Designing a minibinder for ribosomal protein S14

How can a small protein grip a surface where acidic side chains lie among aromatic and aliphatic ones? It has to cover the oily groups without stranding charges away from water. That is the problem at this site on 30S ribosomal protein S14 from Bifidobacterium callimiconis.

Target sequence: MTWEKSNEEYQNTVSTFPFTLRNGDSFPNNMSDDGGKSTLYAEGWGQDQAYFYWECSTERYILDNHQTDSAGTQEALNDLRKMTETNWYKTYIEDPDNNFVNDVITPAGLGDVSMLQEFYQSDCIWYRKINNIN

Starting binder: MTKEEMVEKVKEYLKKYLGLDLDITEFKDEGGKYTVVAKGEPYSKAFISIDDLIEFAKENNKDELVKKLKKLVKEYEEENQ

Predicted structure:
């Protein structure tokens, strides 16, 4: 699909998004156009952009607060588990062994956020750019 | 024409005419909606309909690719209808 169709998919996903952003964050009005408007966008790309933005907001919260807000951290980790049960995740994410839960979420719940930190650094470049985070 | 042969032909055509080297792993036929599935980022899937590929090829003046994709779908349908 075109960027315009993919952006419509993004906006529709945001309008019905099932989880709450953290940190006072808001969704951008439009998905990124860094890939260019003449690029072929896959079906589900707009959904991916919405879910990844939310995931990054949630991961940032956990990384910033896990030592001082245990209840809020567990609530955020529970939302990440619920994300892996969505139709979006089952359709568009290749994780047949449930490695995100086993290797990222569960260790973070026990105080080891090292893998969550790595995912945040590699996968949240657009999120950090939008929010002016280095 | 098998689904596996469709995967290989679509991969070949995207490489040849668009310079795209996609890791296509699956061809889906869902009631006449034809989709290829490629590995995207390290853990994501890209779903690309053949109709979207044809429209993209038209918009980029790739007339030979349009003909090849339409012919490929027709050959699949003739063997699977």
């Amino acid at each position: 699909m075109t960027w315009e169709k993919s952006n419509e998919e993004y906006q529709n996903t945001v309008s019905t998004f099932p989880f709450t952003l953290r940190n006072g964050d808001s969704f951008p009005n439009n998905m990124s156009d860094d890939g260019g408007k003449s690029t072929l966008y896959a079906e589900g790309w707009g959904q991916d952009q919405a879910y990844f933005y939310w995931e990054c907001s949630t991961e940032r919260y956990i990384l910033d607060n896990h030592q001082t807000d245990s209840a809020g951290t567990q609530e955020a980790l529970n939302d990440l588990r619920k994300m892996t049960e969505t139709n979006w995740y089952k359709t568009y994410i290749e994780d047949p062994d449930n490695n995100f839960v086993n290797d990222v979420i569960t260790p973070a719940g026990l105080g080891d956020v090292s893998m969550l930190q790595e995912f945040y650094q590699s996968d949240c470049i657009w999120y950090r750019k939008i929010n002016n985070i280095n | 024409m098998t689904k596996e042969e469709m995967v290989e032909k679509v991969k070949e055509y995207l490489k040849k005419y668009l310079g795209l080297d996609l890791d296509i792993t699956e061809f889906k036929d869902e009631g006449g909606k034809y989709t290829v599935v490629a590995k995207g980022e390290p853990y994501s899937k890209a779903f690309i309909s053949i109709d979207d590929l044809i429209e993209f090829a038209k918009e980029n003046n790739k007339d030979e690719l349009v003909k090849k994709l339409k012919k490929l779908v027709k050959e699949y349908e003739e063997e699977n209808q």

Every structure and outcome here comes from computation, not from an experiment. Each variant is made from, and compared with, the current lead, which is the best design so far. Its swaps carry forward only if it ranks higher.

1. What does F56R do in the binder's second helix? Result: The variant ranks far lower than the starting design. Binder Phe56 rests against target Leu40, and with arginine there the binder has no reliable placement. A charged group is probably a poor substitute for a ring beside this nonpolar side chain.

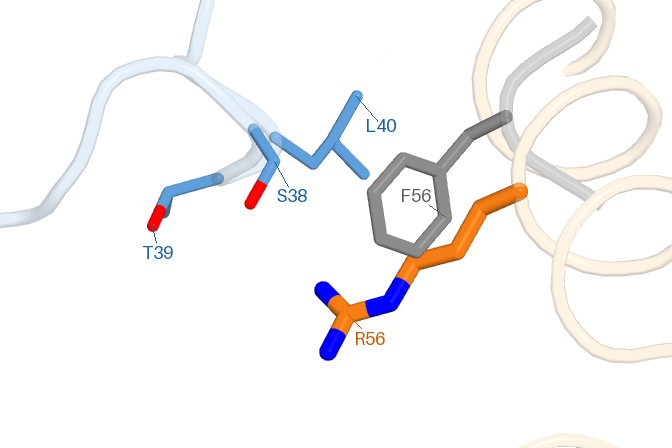
F56R beside target Ser38, Thr39 and Leu40, with the old side chain in gray, the new one in orange and target residues in blue. The close-ups each come from a single predicted structure, whose polar contacts are dashed; a bond that most other predictions lack is treated as absent in the text.

2. How does K33Y fare in the second strand? Result: It ranks lower. Binder Lys33 forms a salt bridge with target Glu43, whereas tyrosine only grazes that residue. Losing the charge pair is the likely cost.

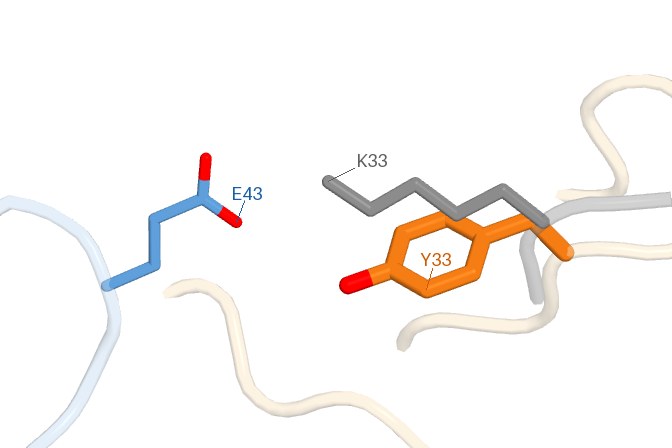
K33Y with target Glu43.

3. What follows from S44L in the third strand? Result: The swap is predicted to stabilize the complex, and this variant becomes the current lead. Binder Ser44 only brushes target Tyr92, Ile93 and Glu94, while leucine settles against target Phe52. The gain plausibly comes from burying aromatic surface that the small, polar serine cannot cover.

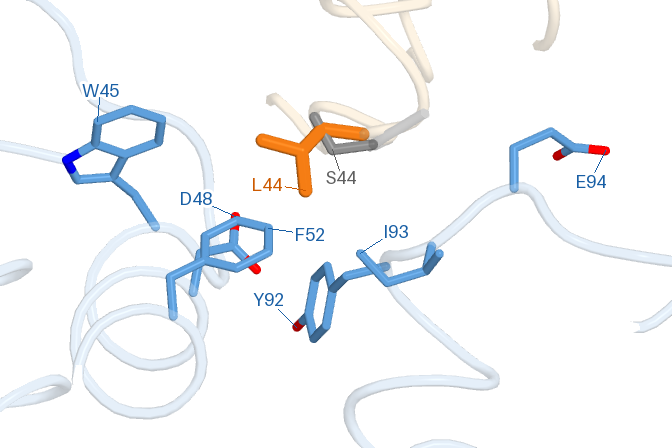
S44L among target Trp45, Asp48, Phe52, Tyr92, Ile93 and Glu94.

4. What if K45N, A46S and F47I change the third strand together? Result: The variant ranks far lower. In the current lead, binder Lys45 pairs its backbone with target Tyr92 and its charge with target Glu94. Binder Ala46 skims target Ala42, and binder Phe47 lies against target Thr91 and Tyr92. No dependable arrangement emerges after the swaps, and this variant alone cannot divide the blame.

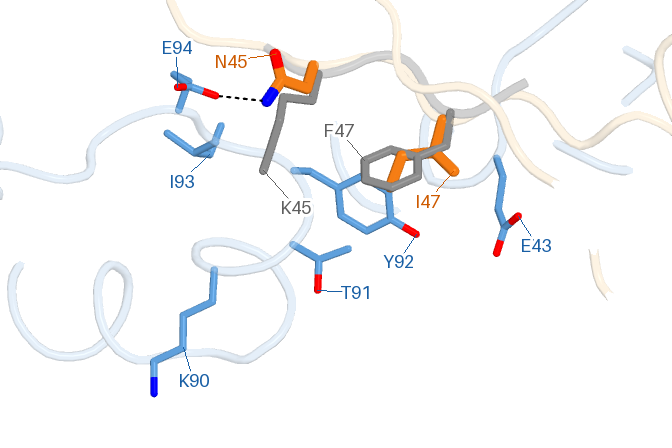
F47I and K45N with target Glu43 and the stretch from Lys90 to Glu94.

5. What does F47I do alone? Result: It is predicted to destabilize the complex. Isoleucine keeps the backbone hydrogen bond to target Glu43 and the contact with target Tyr92, but no longer covers target Thr91. A branched chain seems unable to span what the flat ring does. The drop is milder than in variant 4, suggesting that K45N, A46S or both add to the damage there.

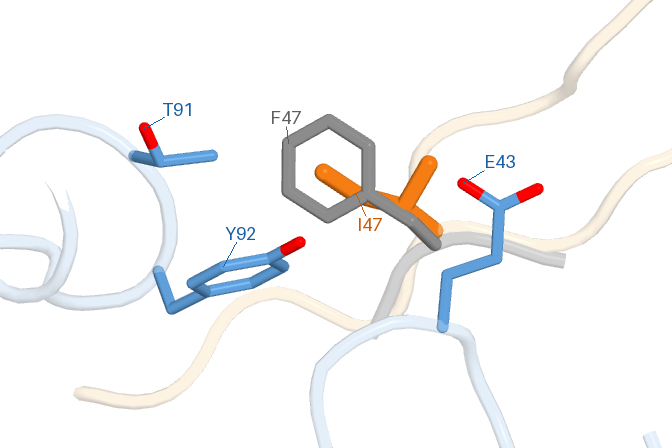
F47I beside target Glu43, Thr91 and Tyr92.

6. Does A46G change the ranking? Result: The variant ranks lower. Alanine and glycine both make only glancing contact with target Ala42, and binder Asp52 is no longer close to the like charge of target Glu43, so the contacts do not explain the drop. Glycine's flexibility may loosen the third strand.

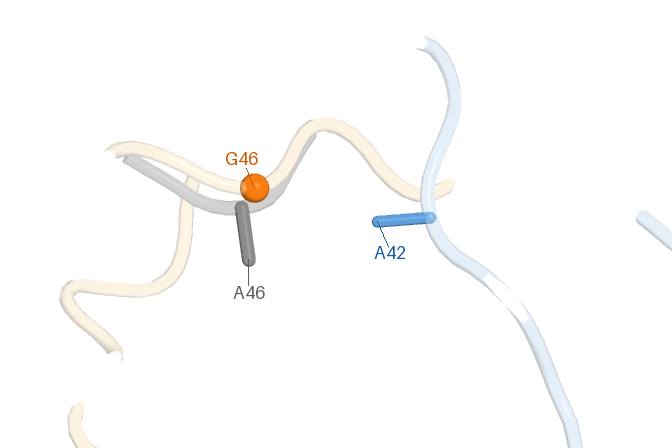
A46G with target Ala42.

7. What comes of K39R in the second strand? Result: The ranking is about the same, so the swap is not kept. Binder Lys39 has no consistent partner, and arginine only just reaches target Glu94. Such a marginal approach apparently adds little, even between opposite charges.

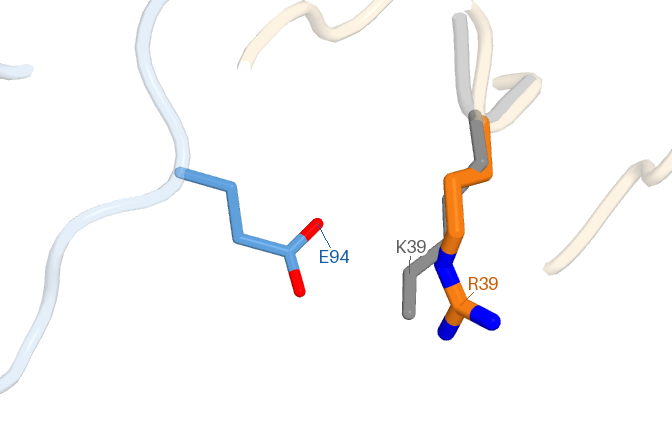
K39R with target Glu94.

8. How does the third strand respond to F47E? Result: The swap is predicted to destabilize the complex severely. The ring that covers target Thr91 and Tyr92 is gone, and the binder's position becomes uncertain. Glutamate probably both sacrifices that packing and brings a negative charge too near target Glu43.

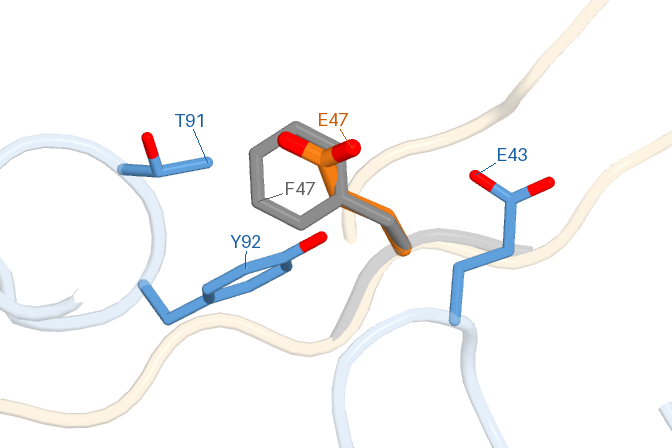
F47E beside target Glu43, Thr91 and Tyr92.

9. What does S49A do farther along that strand? Result: The variant ranks about level with the current lead, which stays. Either side chain only lightly meets target Glu43, so the serine hydroxyl appears dispensable. Binder Ile48 also loses its packing against target Ala42, at no evident cost.

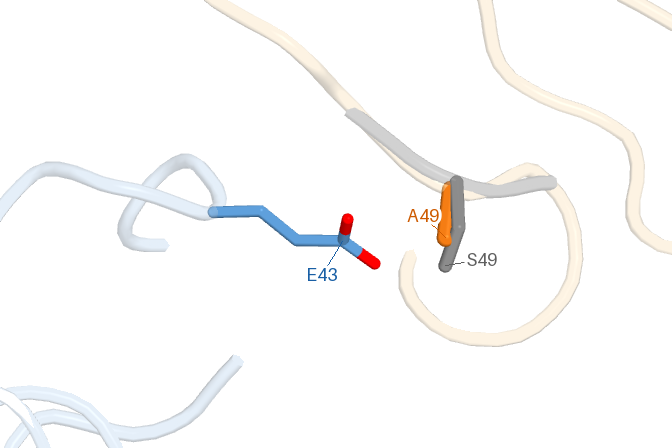
S49A with target Glu43.

10. What happens with D52N, L53D and E59D in the second helix? Result: Together they rank far lower. Beforehand, binder Asp52 hydrogen-bonds to the backbone of target Met1, binder Leu53 grazes target Leu40, and binder Glu59 makes no lasting contact. Afterward, the binder cannot be placed with confidence. Exchanging leucine for a charge might disturb the helix's packing, but none of these swaps is tested alone.

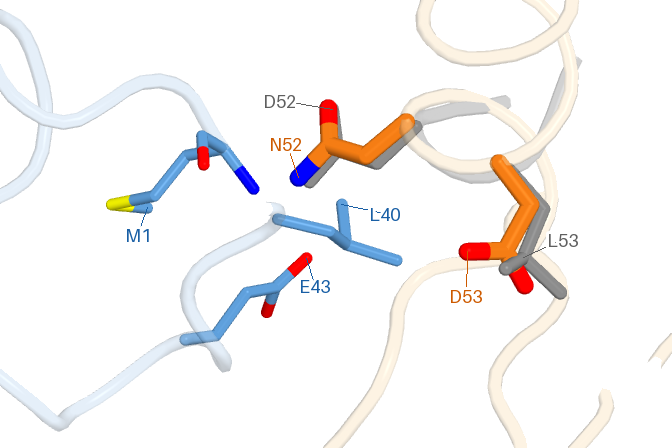
D52N and L53D, with the variant laid onto the earlier design's pose, near target Met1, Leu40 and Glu43.

11. Where do K45F, F47N and D52H leave the design? Result: It ranks far below the current lead, with no trustworthy bound arrangement. The swaps replace the lysine that pairs with target Glu94, the ring over target Thr91 and Tyr92, and the aspartate that bonds to target Met1. Any of these losses could contribute.

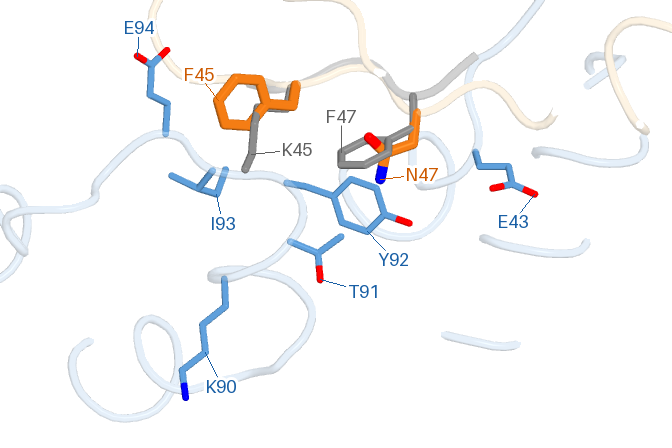
K45F and F47N with target Glu43 and the stretch from Lys90 to Glu94.

12. What is the effect of F56Y? Result: Predicted stability is essentially unchanged, and phenylalanine stays. Tyrosine sits against target Leu40 just as the original ring does. Set beside F56R, this suggests that the helix position tolerates an added hydroxyl while the aromatic face remains.

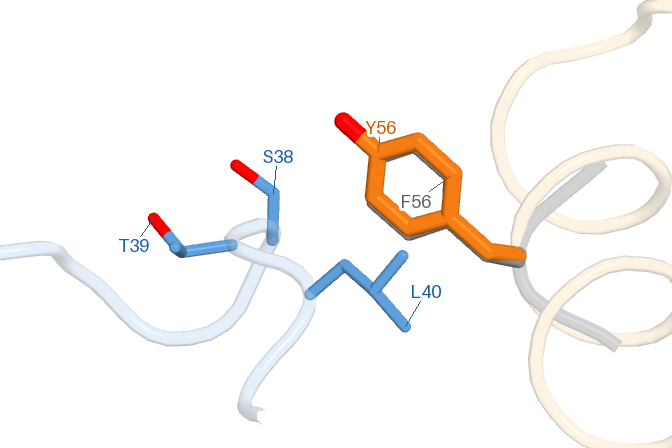
F56Y beside target Ser38, Thr39 and Leu40.

13. How does F47L compare? Result: It ranks lower. Like isoleucine, leucine preserves the backbone bond to target Glu43 and the packing against target Tyr92 while giving up target Thr91. New packing between binder Asp52 and target Met1 does not make up the difference. Being hydrophobic is apparently not enough at this position.

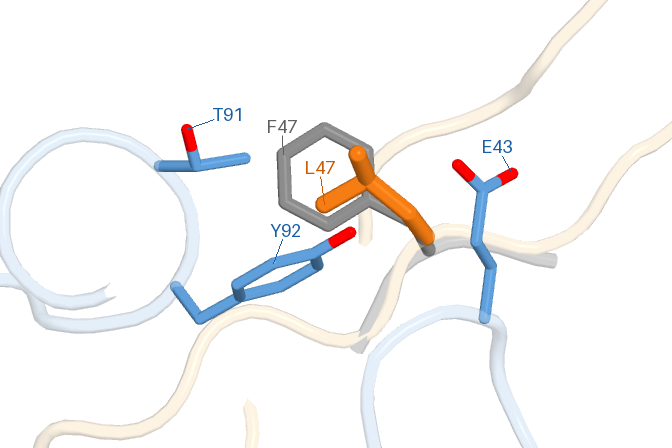
F47L beside target Glu43, Thr91 and Tyr92.

14. What do G40L and E41T in the second strand do alongside S49P in the third? Result: The variant ranks higher and becomes the current lead, carrying all three swaps forward. Binder Leu40 now leans on target Trp45, where glycine has no regular contact. Binder Pro49 fits against target Glu43, which serine only skims, and binder Asp52 no longer sits near that like charge. Binder position 41 has no steady partner before or after. Added packing and reduced repulsion are both plausible causes, but no single swap can be credited.

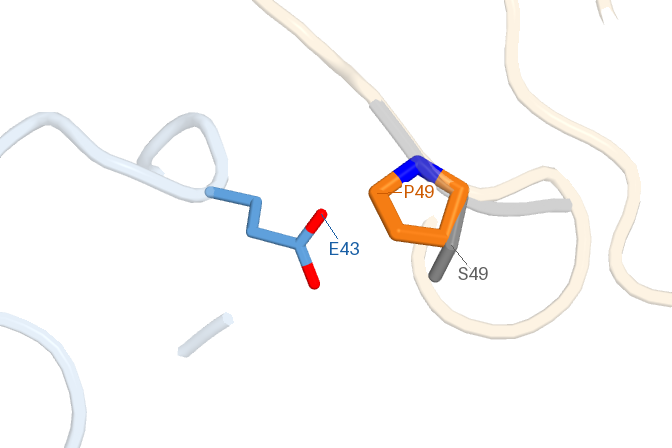
S49P with target Glu43.

15. What does P42N do in the loop between those strands? Result: The ranking hardly moves, and proline is retained. Both residues sit at the fringe of target Glu94. Binder Tyr43 gains packing against target Phe52 while binder Ile48 loses it against target Ala42, changes that may be minor or may cancel.

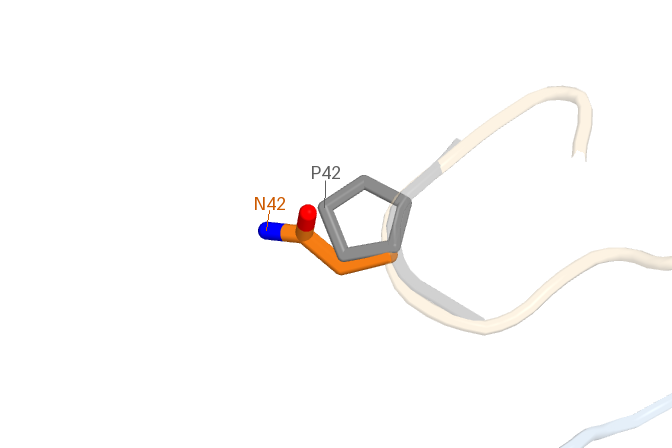
P42N, with no target residue close enough to be drawn.

16. How does F47Y fare? Result: It ranks about even with the current lead and is not adopted. Tyrosine keeps the backbone bond to target Glu43, covers target Thr91 and Tyr92, and adds a hydrogen bond to the backbone of that threonine. Binder Lys39 also comes to rest against target Glu94. The ring seems to be what counts, and the new bond may only repay the cost of taking a hydroxyl out of water.

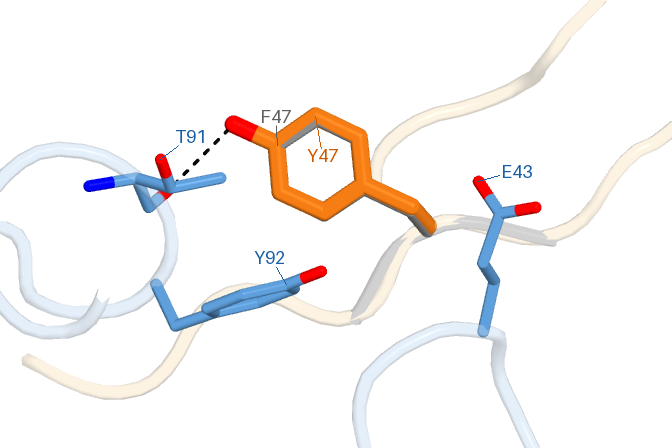
F47Y beside target Glu43, Thr91 and Tyr92.

17. What if Y43G, I48A and F56L are combined? Result: They are predicted to destabilize the complex greatly. In the current lead, binder Tyr43 reaches from its loop to target Ile93 and Phe119, hydrogen-bonds to target Asp123 and pairs backbones with target Glu94. Binder Ile48 meets target Ala42, and binder Phe56 covers target Thr39 and Leu40. With all three side chains reduced, no convincing placement remains. Lost packing at several points is the likely reason, though each swap's share is unknown.

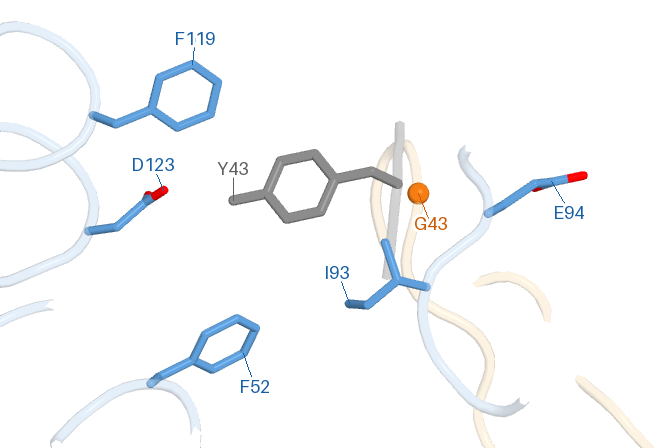
Y43G among target Phe52, Ile93, Glu94, Phe119 and Asp123.

The best design overall is variant 14, which carries G40L, E41T, S44L and S49P. It ranks far higher than the start, and its interface is predicted with confidence.

Final binder: MTKEEMVEKVKEYLKKYLGLDLDITEFKDEGGKYTVVAKLTPYLKAFIPIDDLIEFAKENNKDELVKKLKKLVKEYEEENQ

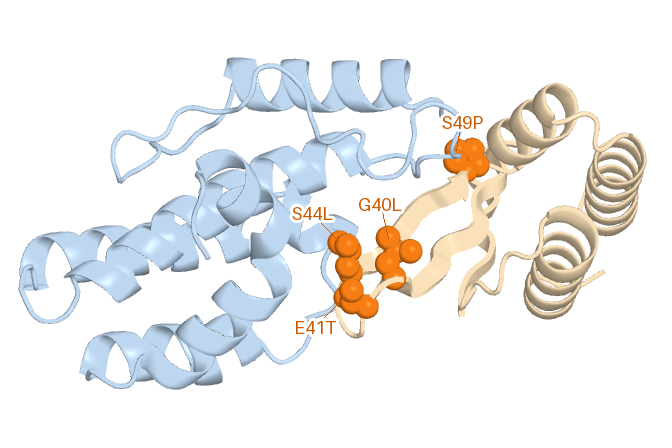
The whole final complex, with the target in pale blue, the binder in pale orange and side chains that differ from the start as orange spheres.

For this target, the predictions favor backbone pairing from binder positions 43, 45 and 47 to target Glu94, Tyr92 and Glu43, respectively, surrounded by nonpolar packing. They prefer an aromatic ring, phenylalanine or tyrosine, at binder position 47 over target Thr91 and Tyr92, and at binder position 56 against target Leu40. Single swaps also support binder Leu44 against target Phe52 and a positive binder Lys33 opposite target Glu43.

Binder Leu40, Tyr43, Lys45, Ile48, Pro49 and Asp52 complete the modelled interface with packing, hydrogen bonds and a salt bridge, though they are tested only in combinations. The predictions argue against an aliphatic or acidic residue at binder position 47, arginine at 56, glycine at 46, and removing several contacting side chains at once.